The antibody Fv followed here covered a largely helical surface on a bacterial HEAT repeat domain-containing protein. Exposed aromatic rings lay among small nonpolar residues there, bordered by arginines and proline-containing loops.

Target sequence: MAARLDWQRLCAVLEDLARRDWLHVDAMVAAYRAVVATVHPALLEERLERSSDPRLRRLALEALKRAVRPKEGWSTELRAKLTAYRSDPSPLVAGAAAYVFLPEG

Starting Fv: VH: QVQLVQSGAEVKKPGASVKVSCKVSGYTDENYSIHWVRQAPGKGLEWMGGFYVGYDKAIYAQKFQGRVTMTEDTSTDTAYMELSSLRSEDTAVYYCATMDYDDPPPGTKDPWGQGTLVTVSS VL: QSVVTQPPSVSAAPGQKVTISCSGSSSNIGVVIVSWYQQLPGTAPKLLIYDNSQRPSGIPDRFSGSKSGTSATLGITGLQTGDEADYYCGTLDRSKNAEVFGGGTKLTVL

The predicted pose of the binder on its target:
């Protein structure tokens, strides 16, 4: 099965769980692991980054971290995304983004 | 399962250096950091610095800048912390702990090594 | 000098509850996530709470965490003698670019 279809299905499931208010603590733990396992983290990040639900934006942040490879470093575009996450109105998102290591500051 | 195993206890004289090792097993990529935390007898935890493996970079607490070096040997998956110009107040248990910086849970030190007692006596 | 403070000790009887506070500033607890660690006598610290309030697998639900403003709180209910330990909060201080631990709290179960 194509890995592209798996990330789209994952996003749709997460969005549905959030819409139904079923994205509770245990579901979030499972969601974190599913996001880390995705083979298309940049696409997943892009899909979830502007969600109205801070839990989905937090999952987008985790996908951002997975999409950055240390050898390639942080591009200008990826740094701008991190900066936006650090200014997120939700402490769930901003507090985690504040912890992200950025080797050039 | 990630496991951290540290080198054995050391006894040093003031002015010497010590190098503590921490063997890390169980990671499948380089997206983690190794942090060094010490604890003097009867005292609390003190962060000394961290080494970010994939970035090949260390960040040191200002208190230790100039006295500490943190490295990692990818061929043996072993992290090192070297502290120079030792004084009696450096007597402590030295822990290594890892943080997976691109995998939940973020910002947490888990697991920890067993600790290495370094005694500096005159 | 710790930039994040905790009471040096707390105590309560078995079966009771306690809270342990962790007081910081807008450069740390106010903007960054908080973790809690348990250190049993003679052992390495162990992660107890992450992400302000979440429990890792294997930590019973009688341990809870919360954060409000520049302070965080660890709650422990149903106290057991095995809970006697030192407890530390941990976070990042953004202004110092340094990880920081609270001074630690010794819990005695009497």
């Amino acid at each position: 099965m194509a890995a592209r279809l798996d990330w789209q299905r994952l996003c749709a499931v997460l969005e549905d769980l959030a819409r139904r208010d079923w994205l509770h603590v245990d579901a979030m733990v499972a969601a974190y692991r599913a996001v880390v396992a995705t083979v298309h983290p940049a696409l997943l990040e892009e899909r979830l980054e502007r969600s109205s639900d801070p839990r989905l934006r937090r999952l987008a942040l985790e996908a951002l971290k997975r999409a950055v490879r240390p050898k390639e470093g942080w591009s200008t575009e990826l740094r701008a995304k991190l900066t936006a996450y650090r200014s997120d109105p939700s402490p769930l998102v901003a507090g985690a983004a504040a912890y992200v290591f950025l080797p050039e500051g | 399962q990630v496991q951290l195993v540290q080198s054995g206890a050391e006894v040093k004289k003031p002015g010497a250096s010590v190098k503590v090792s921490c063997k890390v097993s169980g990671y499948t990529d380089e997206n983690y950091s190794i942090h060094w935390v010490r604890q003097a007898p009867g005292k609390g935890l003190e962060w000394m610095g961290g080494f970010y493996v994939g970035y090949d970079k260390a960040i040191y607490a200002q208190k230790f800048q100039g006295r500490v070096t943190m490295t990692e040997d990818t061929s043996t998956d072993t992290a090192y912390m070297e502290l120079s110009s030792l004084r009696s107040e450096d007597t402590a248990v030295y822990y290594c702990a890892t943080m997976d910086y691109d995998d939940p849970p973020p910002g947490t030190k888990d697991p920890w090594g067993q600790g290495t007692l370094v005694t500096v006596s005159s | 000098q710790s930039v994040v403070t905790q009471p040096p000790s707390v105590s309560a009887a078995p079966g009771q509850k306690v809270t342990i506070s962790c007081s910081g500033s807008s450069s740390n607890i106010g903007v960054v996530i908080v973790s809690w660690y348990q250190q049993l006598p003679g052992t390495a610290p162990k992660l107890l709470i992450y992400d302000n309030s979440q429990r890792p697998s294997g930590i019973p639900d009688r341990f809870s965490g919360s954060k409000s403003g520049t302070s965080a709180t660890l709650g422990i209910t149903g106290l057991q003698t095995g809970d006697e330990a030192d407890y530390y909060c941990g976070t990042l201080d953004r202004s110092k670019n340094a990880e920081v631990f609270g001074g630690g709290t010794k819990l005695t179960v009497l």

Every structure and outcome here is an in silico prediction rather than a measurement. Binder residues are marked HC (heavy chain) or LC (light chain) and numbered sequentially along each chain, and unmarked residues belong to the target. Each design was built on the running best and compared with it.

Probably, LC V32->E/I33->L/E99->S left the starting binder holding the target far less tightly, and no reliable pose was predicted. All three original residues had packed against target Y99. LC I33 had also contacted G95 and A96, and LC E99 had hydrogen-bonded to Y99. Disturbing so much around one ring was a plausible cause, though no single substitution could be blamed.

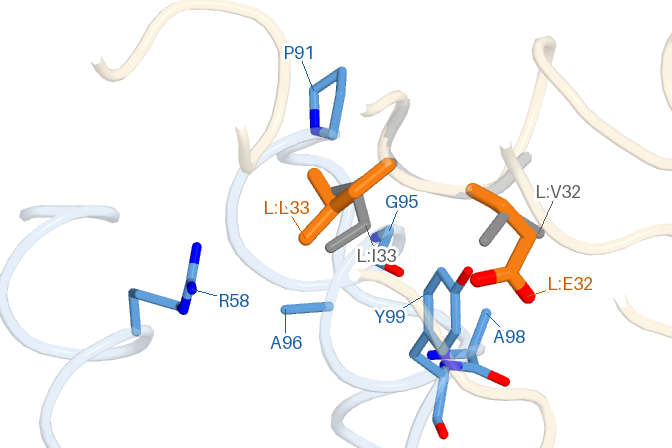
LC I33->L and V32->E laid onto the earlier pose near G95, A96 and Y99, with old side chains gray, new ones orange and target residues blue. Each close-up shows one of several predicted models, with close polar atoms joined by dashes; some don't hold up in repeat predictions, and the text doesn't count them.

The HC G107->P/LC V32->R variant was predicted to bind far more weakly than the running best, again without a dependable pose. The backbone of HC G107, in CDR-H3, had hydrogen-bonded to Y99. Proline restricts the backbone and lacks an amide hydrogen, while arginine put a long, charged chain where valine had met the ring. Either could have been disruptive.

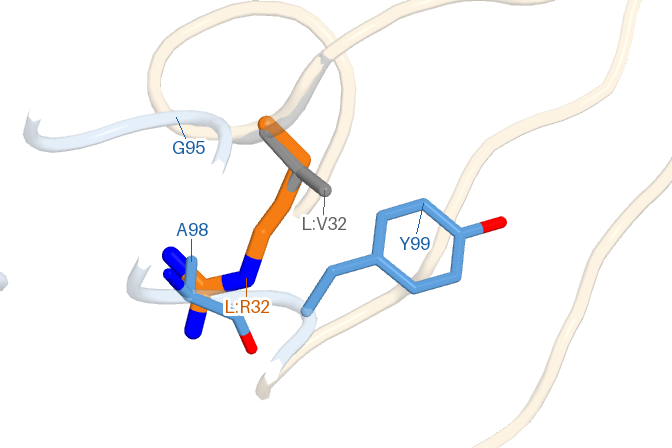
LC V32->R laid onto the earlier pose beside target G95, A98 and Y99.

HC Y55->N/P104->E/G107->V within the binding region strongly disfavored predicted binding, leaving the pose uncertain. HC Y55 in CDR-H2 had rested against P70, F101 and P103 and hydrogen-bonded to W74, while HC P104 had contacted Y32 and E62. Asparagine offered less packing surface, glutamate risked repelling E62, and valine might have strained the backbone at HC 107. These effects could not be separated.

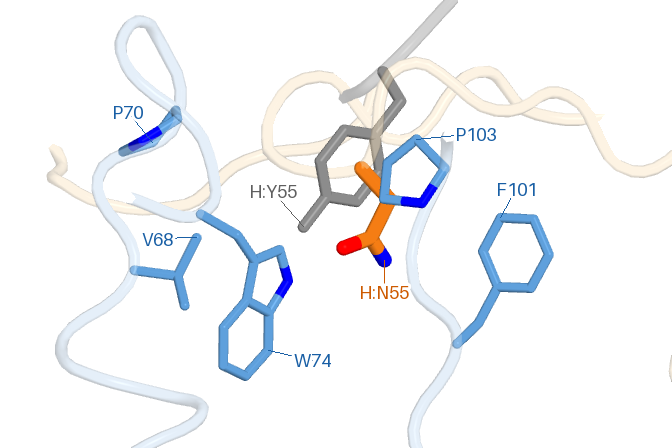
HC Y55->N near target P70, W74, F101 and P103.

With LC V32->L introduced, the computed affinity fell sharply and the complex could not be placed with confidence. This CDR-L1 valine had leaned on Y99. Leucine is also nonpolar, but it is longer and branches farther from the backbone, so the result suggested a site sensitive to shape.

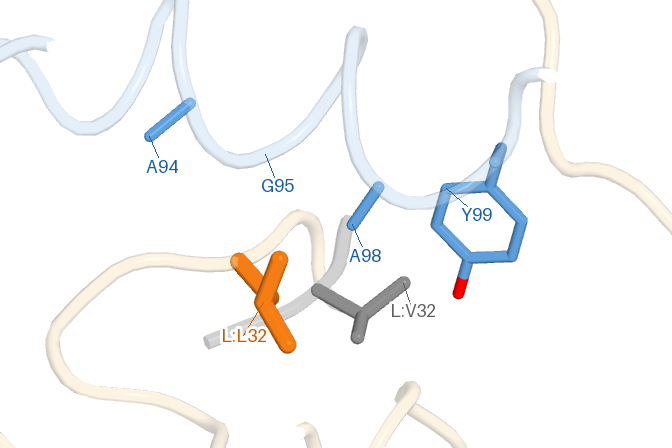
LC V32->L beside target A94, G95, A98 and Y99.

HC Y52->R/Y55->K/G107->V probably left the binder attached much less tightly, with no trustworthy pose predicted. Both tyrosines had packed on F101, and flexible, charged side chains seemed poor replacements for rings on this nonpolar patch. The glycine that bonded to Y99 changed too, so the cause remained ambiguous.

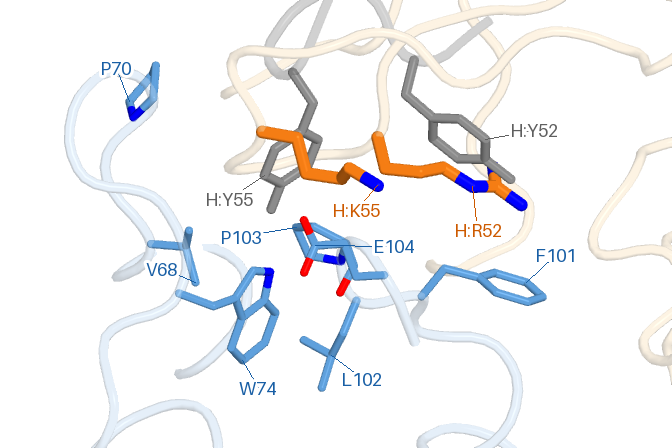
HC Y52->R and Y55->K near target P70, W74, F101 and P103.

The HC Y52->F variant was expected to show weaker binding than the running best. Phenylalanine kept the contact with F101 and added one with P103, while HC K109 gained a hydrogen bond to Y99. The contacts did not explain the decline, although the substitution pointed to some role for the tyrosine hydroxyl.

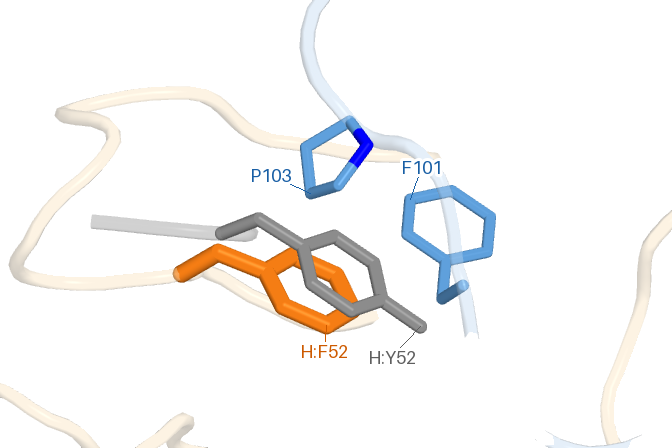
HC Y52->F beside target F101 and P103.

HC G54->D/LC E99->Y heavily disfavored binding in the prediction, which yielded no convincing pose. HC G54 had only grazed P70, but glycine permits loop shapes that other residues resist. In CDR-L3, a bulky ring replaced the glutamate that had hydrogen-bonded to Y99. Loop strain or crowding might have been responsible.

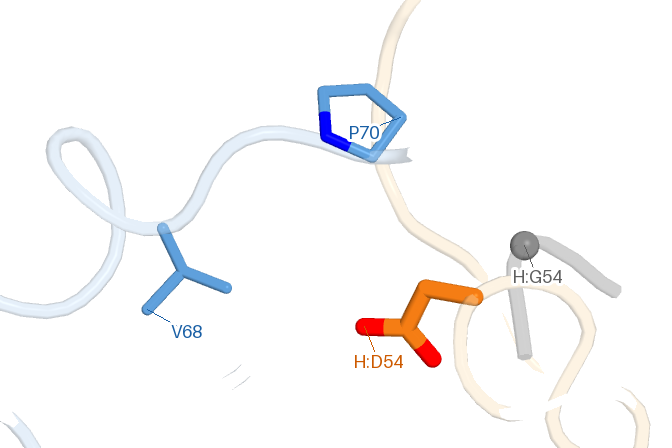
HC G54->D near target V68 and P70.

With HC Y55->W introduced, the modelled affinity fell. Tryptophan kept the packing on P70, F101 and P103 and extended it to V68, G73 and W74, but the hydrogen bond to W74 disappeared. Around Y99, HC P106 gained packing and the backbone of LC L92 gained a hydrogen bond, while LC E99 lost its own. Broader contact apparently did not make up for the lost polar interactions.

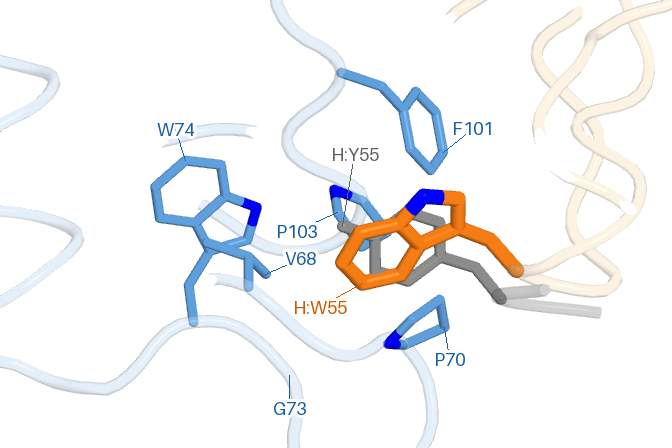
HC Y55->W among target V68, P70, G73, W74, F101 and P103.

LC I33->S probably loosened the binder's predicted hold on the target. Serine preserved the backbone hydrogen bond and packing with G95 but no longer reached A96 or Y99, and LC R94 lost contact with A98. Isoleucine's nonpolar bulk therefore seemed to contribute something the backbone bond could not supply alone.

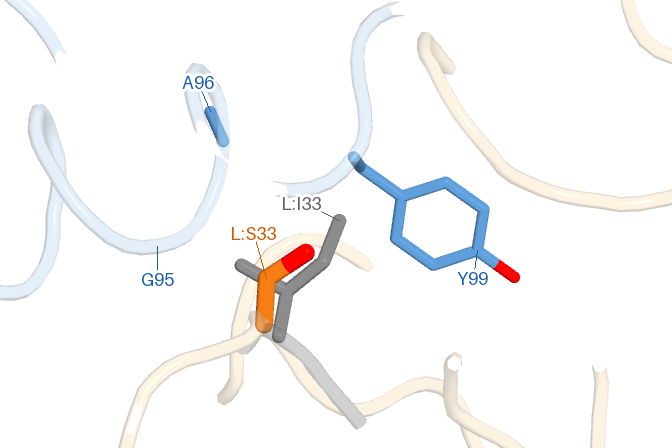
LC I33->S beside target G95, A96 and Y99.

The HC N31->R/D102->F variant was predicted to bind more strongly and became the running best. In CDR-H1, asparagine had only brushed R66 and P70. Arginine packed on both and hydrogen-bonded to the backbone of R66 and V68, despite the nearby positive charge of R66. HC 102 gave up its salt bridge to R66 and packing on K65 for a light touch on V36, and LC D51 gained a hydrogen bond to Y32. Arginine's reach offered an explanation, but neither substitution was tested alone.

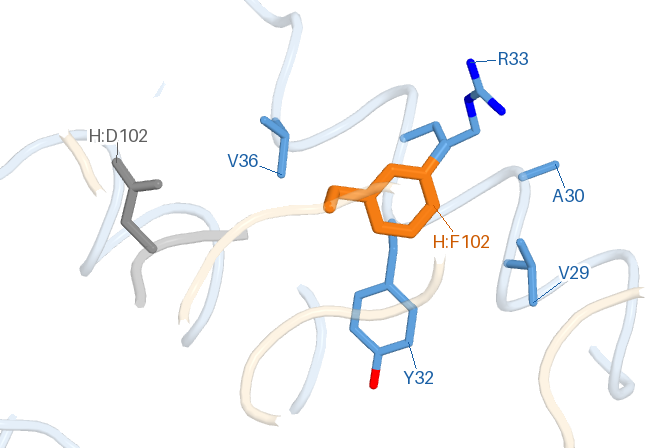
HC D102->F near target Y32, R33 and V36, with the old binder laid onto the new pose.

HC R31->Q/K57->E/LC Y50->I strongly disfavored modelled binding. Glutamine lost the arginine's backbone hydrogen bonds and scarcely reached P70. HC K57 had packed on P103 and bonded to its backbone. The glutamate packed on F101 and P103 and bonded to the backbone of E104, but lay near that residue's negative charge. At framework position LC 50, faint contacts with V29 and Y32 vanished, while HC F102 gained packing on R66. Lost bonds and repulsion may both have contributed.

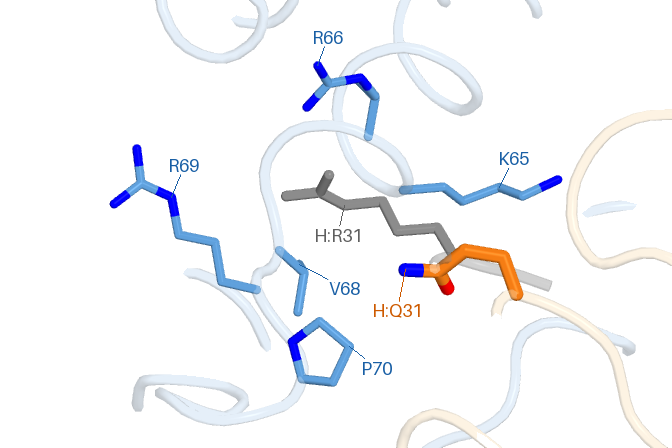
HC R31->Q near target R66, V68 and P70.

With HC E30->D/D103->G/K109->E introduced, the predicted affinity rose, and all three substitutions were carried forward. HC 30 traded a marginal contact with K71 for one with P70, HC 103 had no lasting contact before or after, and HC 109 lost its slight touch on Y99. Elsewhere, HC M99 exchanged packing on Y99 for a backbone hydrogen bond to it, HC Y101 packed on Y99, and HC P105 met R33. The benefit may have come indirectly, from CDR-H3 settling differently.

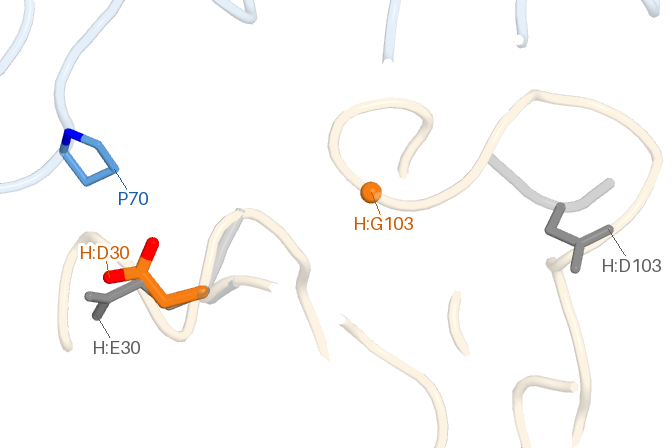
HC D103->G and E30->D with target P70, the old binder laid onto the new pose.

Probably, LC V32->L left this updated binder gripping the target far less tightly. In the predicted complex, leucine packed on A98 as well as Y99, yet HC R31, K57 and P105 lost their packing on R66, P103 and R33, respectively. The longer side chain might have shifted the whole Fv. Having fared badly on two backgrounds, leucine appeared to be a poor fit here.

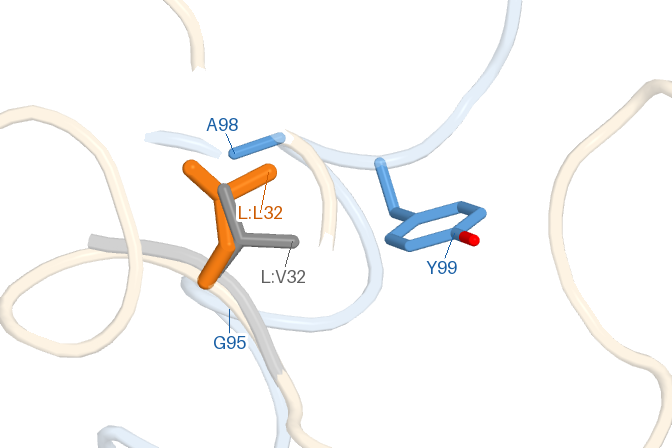
LC V32->L beside target G95, A98 and Y99.

The HC P105->L variant was expected to show stronger binding and took over as the running best. Proline had packed on R33, whereas leucine only skimmed it, and HC Y101 lost its packing on Y99. These contacts did not account for the gain. Removing proline's backbone constraint may have let CDR-H3 adopt a more suitable shape.

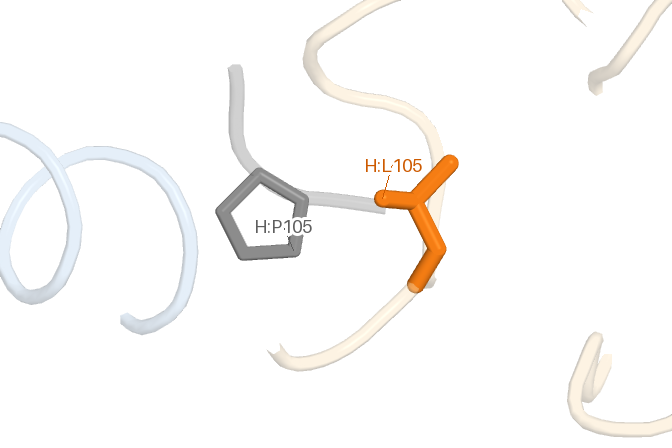
HC P105->L with the old binder laid onto the new pose and no target residue close enough to be drawn.

LC L92->Y within the binding region had a roughly neutral influence on predicted binding and was not retained. Both side chains packed on Y99, and LC R94 regained contact with A98. This CDR-L3 position seemed to have room for a larger residue without profiting from it.

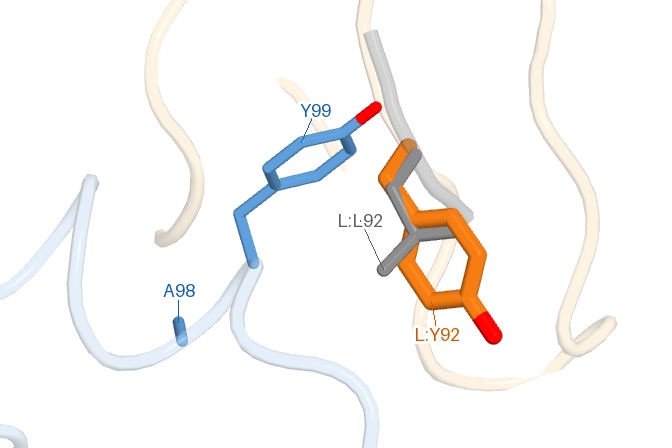
LC L92->Y beside target A98 and Y99.

With HC Y55->S introduced, the computed affinity fell. Serine retained only a glancing contact with P70, losing F101, P103 and the hydrogen bond to W74. HC K57 and LC Y50 also lost packing on P103 and Y32, respectively. New contacts from HC R31 and F102 to K65, and from HC Y101 to P70, apparently did not compensate. Together with the tryptophan result, this suggested that tyrosine's combination of ring and hydroxyl suited the site.

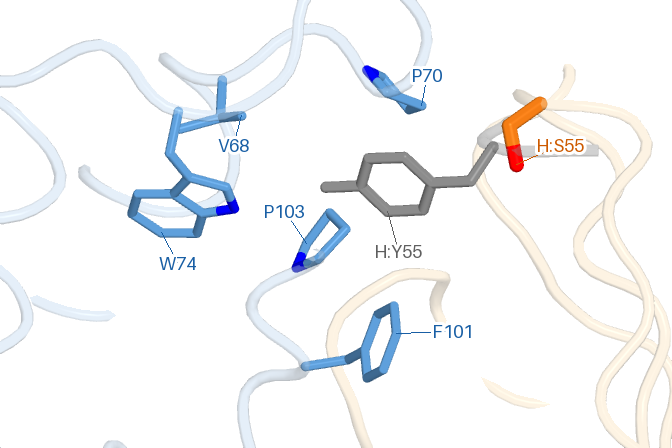
HC Y55->S near target P70, W74, F101 and P103.

The best design overall carried HC E30->D/N31->R/D102->F/D103->G/P105->L/K109->E with an unchanged light chain. It was predicted to bind far better than the start, with a confidently modelled interface.

Final Fv: VH: QVQLVQSGAEVKKPGASVKVSCKVSGYTDDRYSIHWVRQAPGKGLEWMGGFYVGYDKAIYAQKFQGRVTMTEDTSTDTAYMELSSLRSEDTAVYYCATMDYFGPLPGTEDPWGQGTLVTVSS VL: QSVVTQPPSVSAAPGQKVTISCSGSSSNIGVVIVSWYQQLPGTAPKLLIYDNSQRPSGIPDRFSGSKSGTSATLGITGLQTGDEADYYCGTLDRSKNAEVFGGGTKLTVL

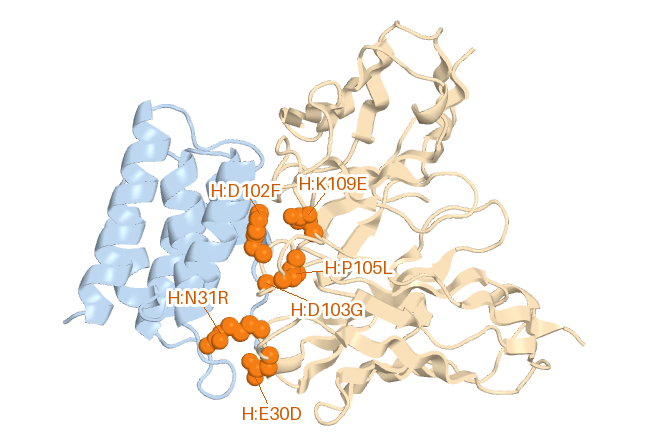
The whole final complex, with the target pale blue, the binder pale orange and side chains that differ from the start as orange spheres.

The predictions favored a binder that held two aromatic patches on this target. Around Y99, they favored compact valine at LC 32, the nonpolar bulk of isoleucine at LC 33, and leucine or tyrosine at LC 92, with LC E99 supplying a hydrogen bond. Around F101 and P103, they favored tyrosines at HC 52 and 55, the latter bonding to W74, supported by HC K57 and I59.

At the edges, the best model placed HC R31 against R66, P70 and the backbone of V68, and HC F102 and LC Y50 against target Y32. Acidic HC D29, HC E109 and LC D51 paired with R66, R33 and R58, respectively, although those salt bridges were not tested individually.

The predictions argued against leucine at LC 32, serine at LC 33 and even close aromatic substitutes for the CDR-H2 tyrosines. Replacing HC G54, HC G107 or LC E99 also looked risky, though each changed only alongside other residues. The favored substitutions lay in CDR-H1 and CDR-H3 and left the side chains of LC 32, LC 33, HC 52 and HC 55 in place on the two aromatic patches.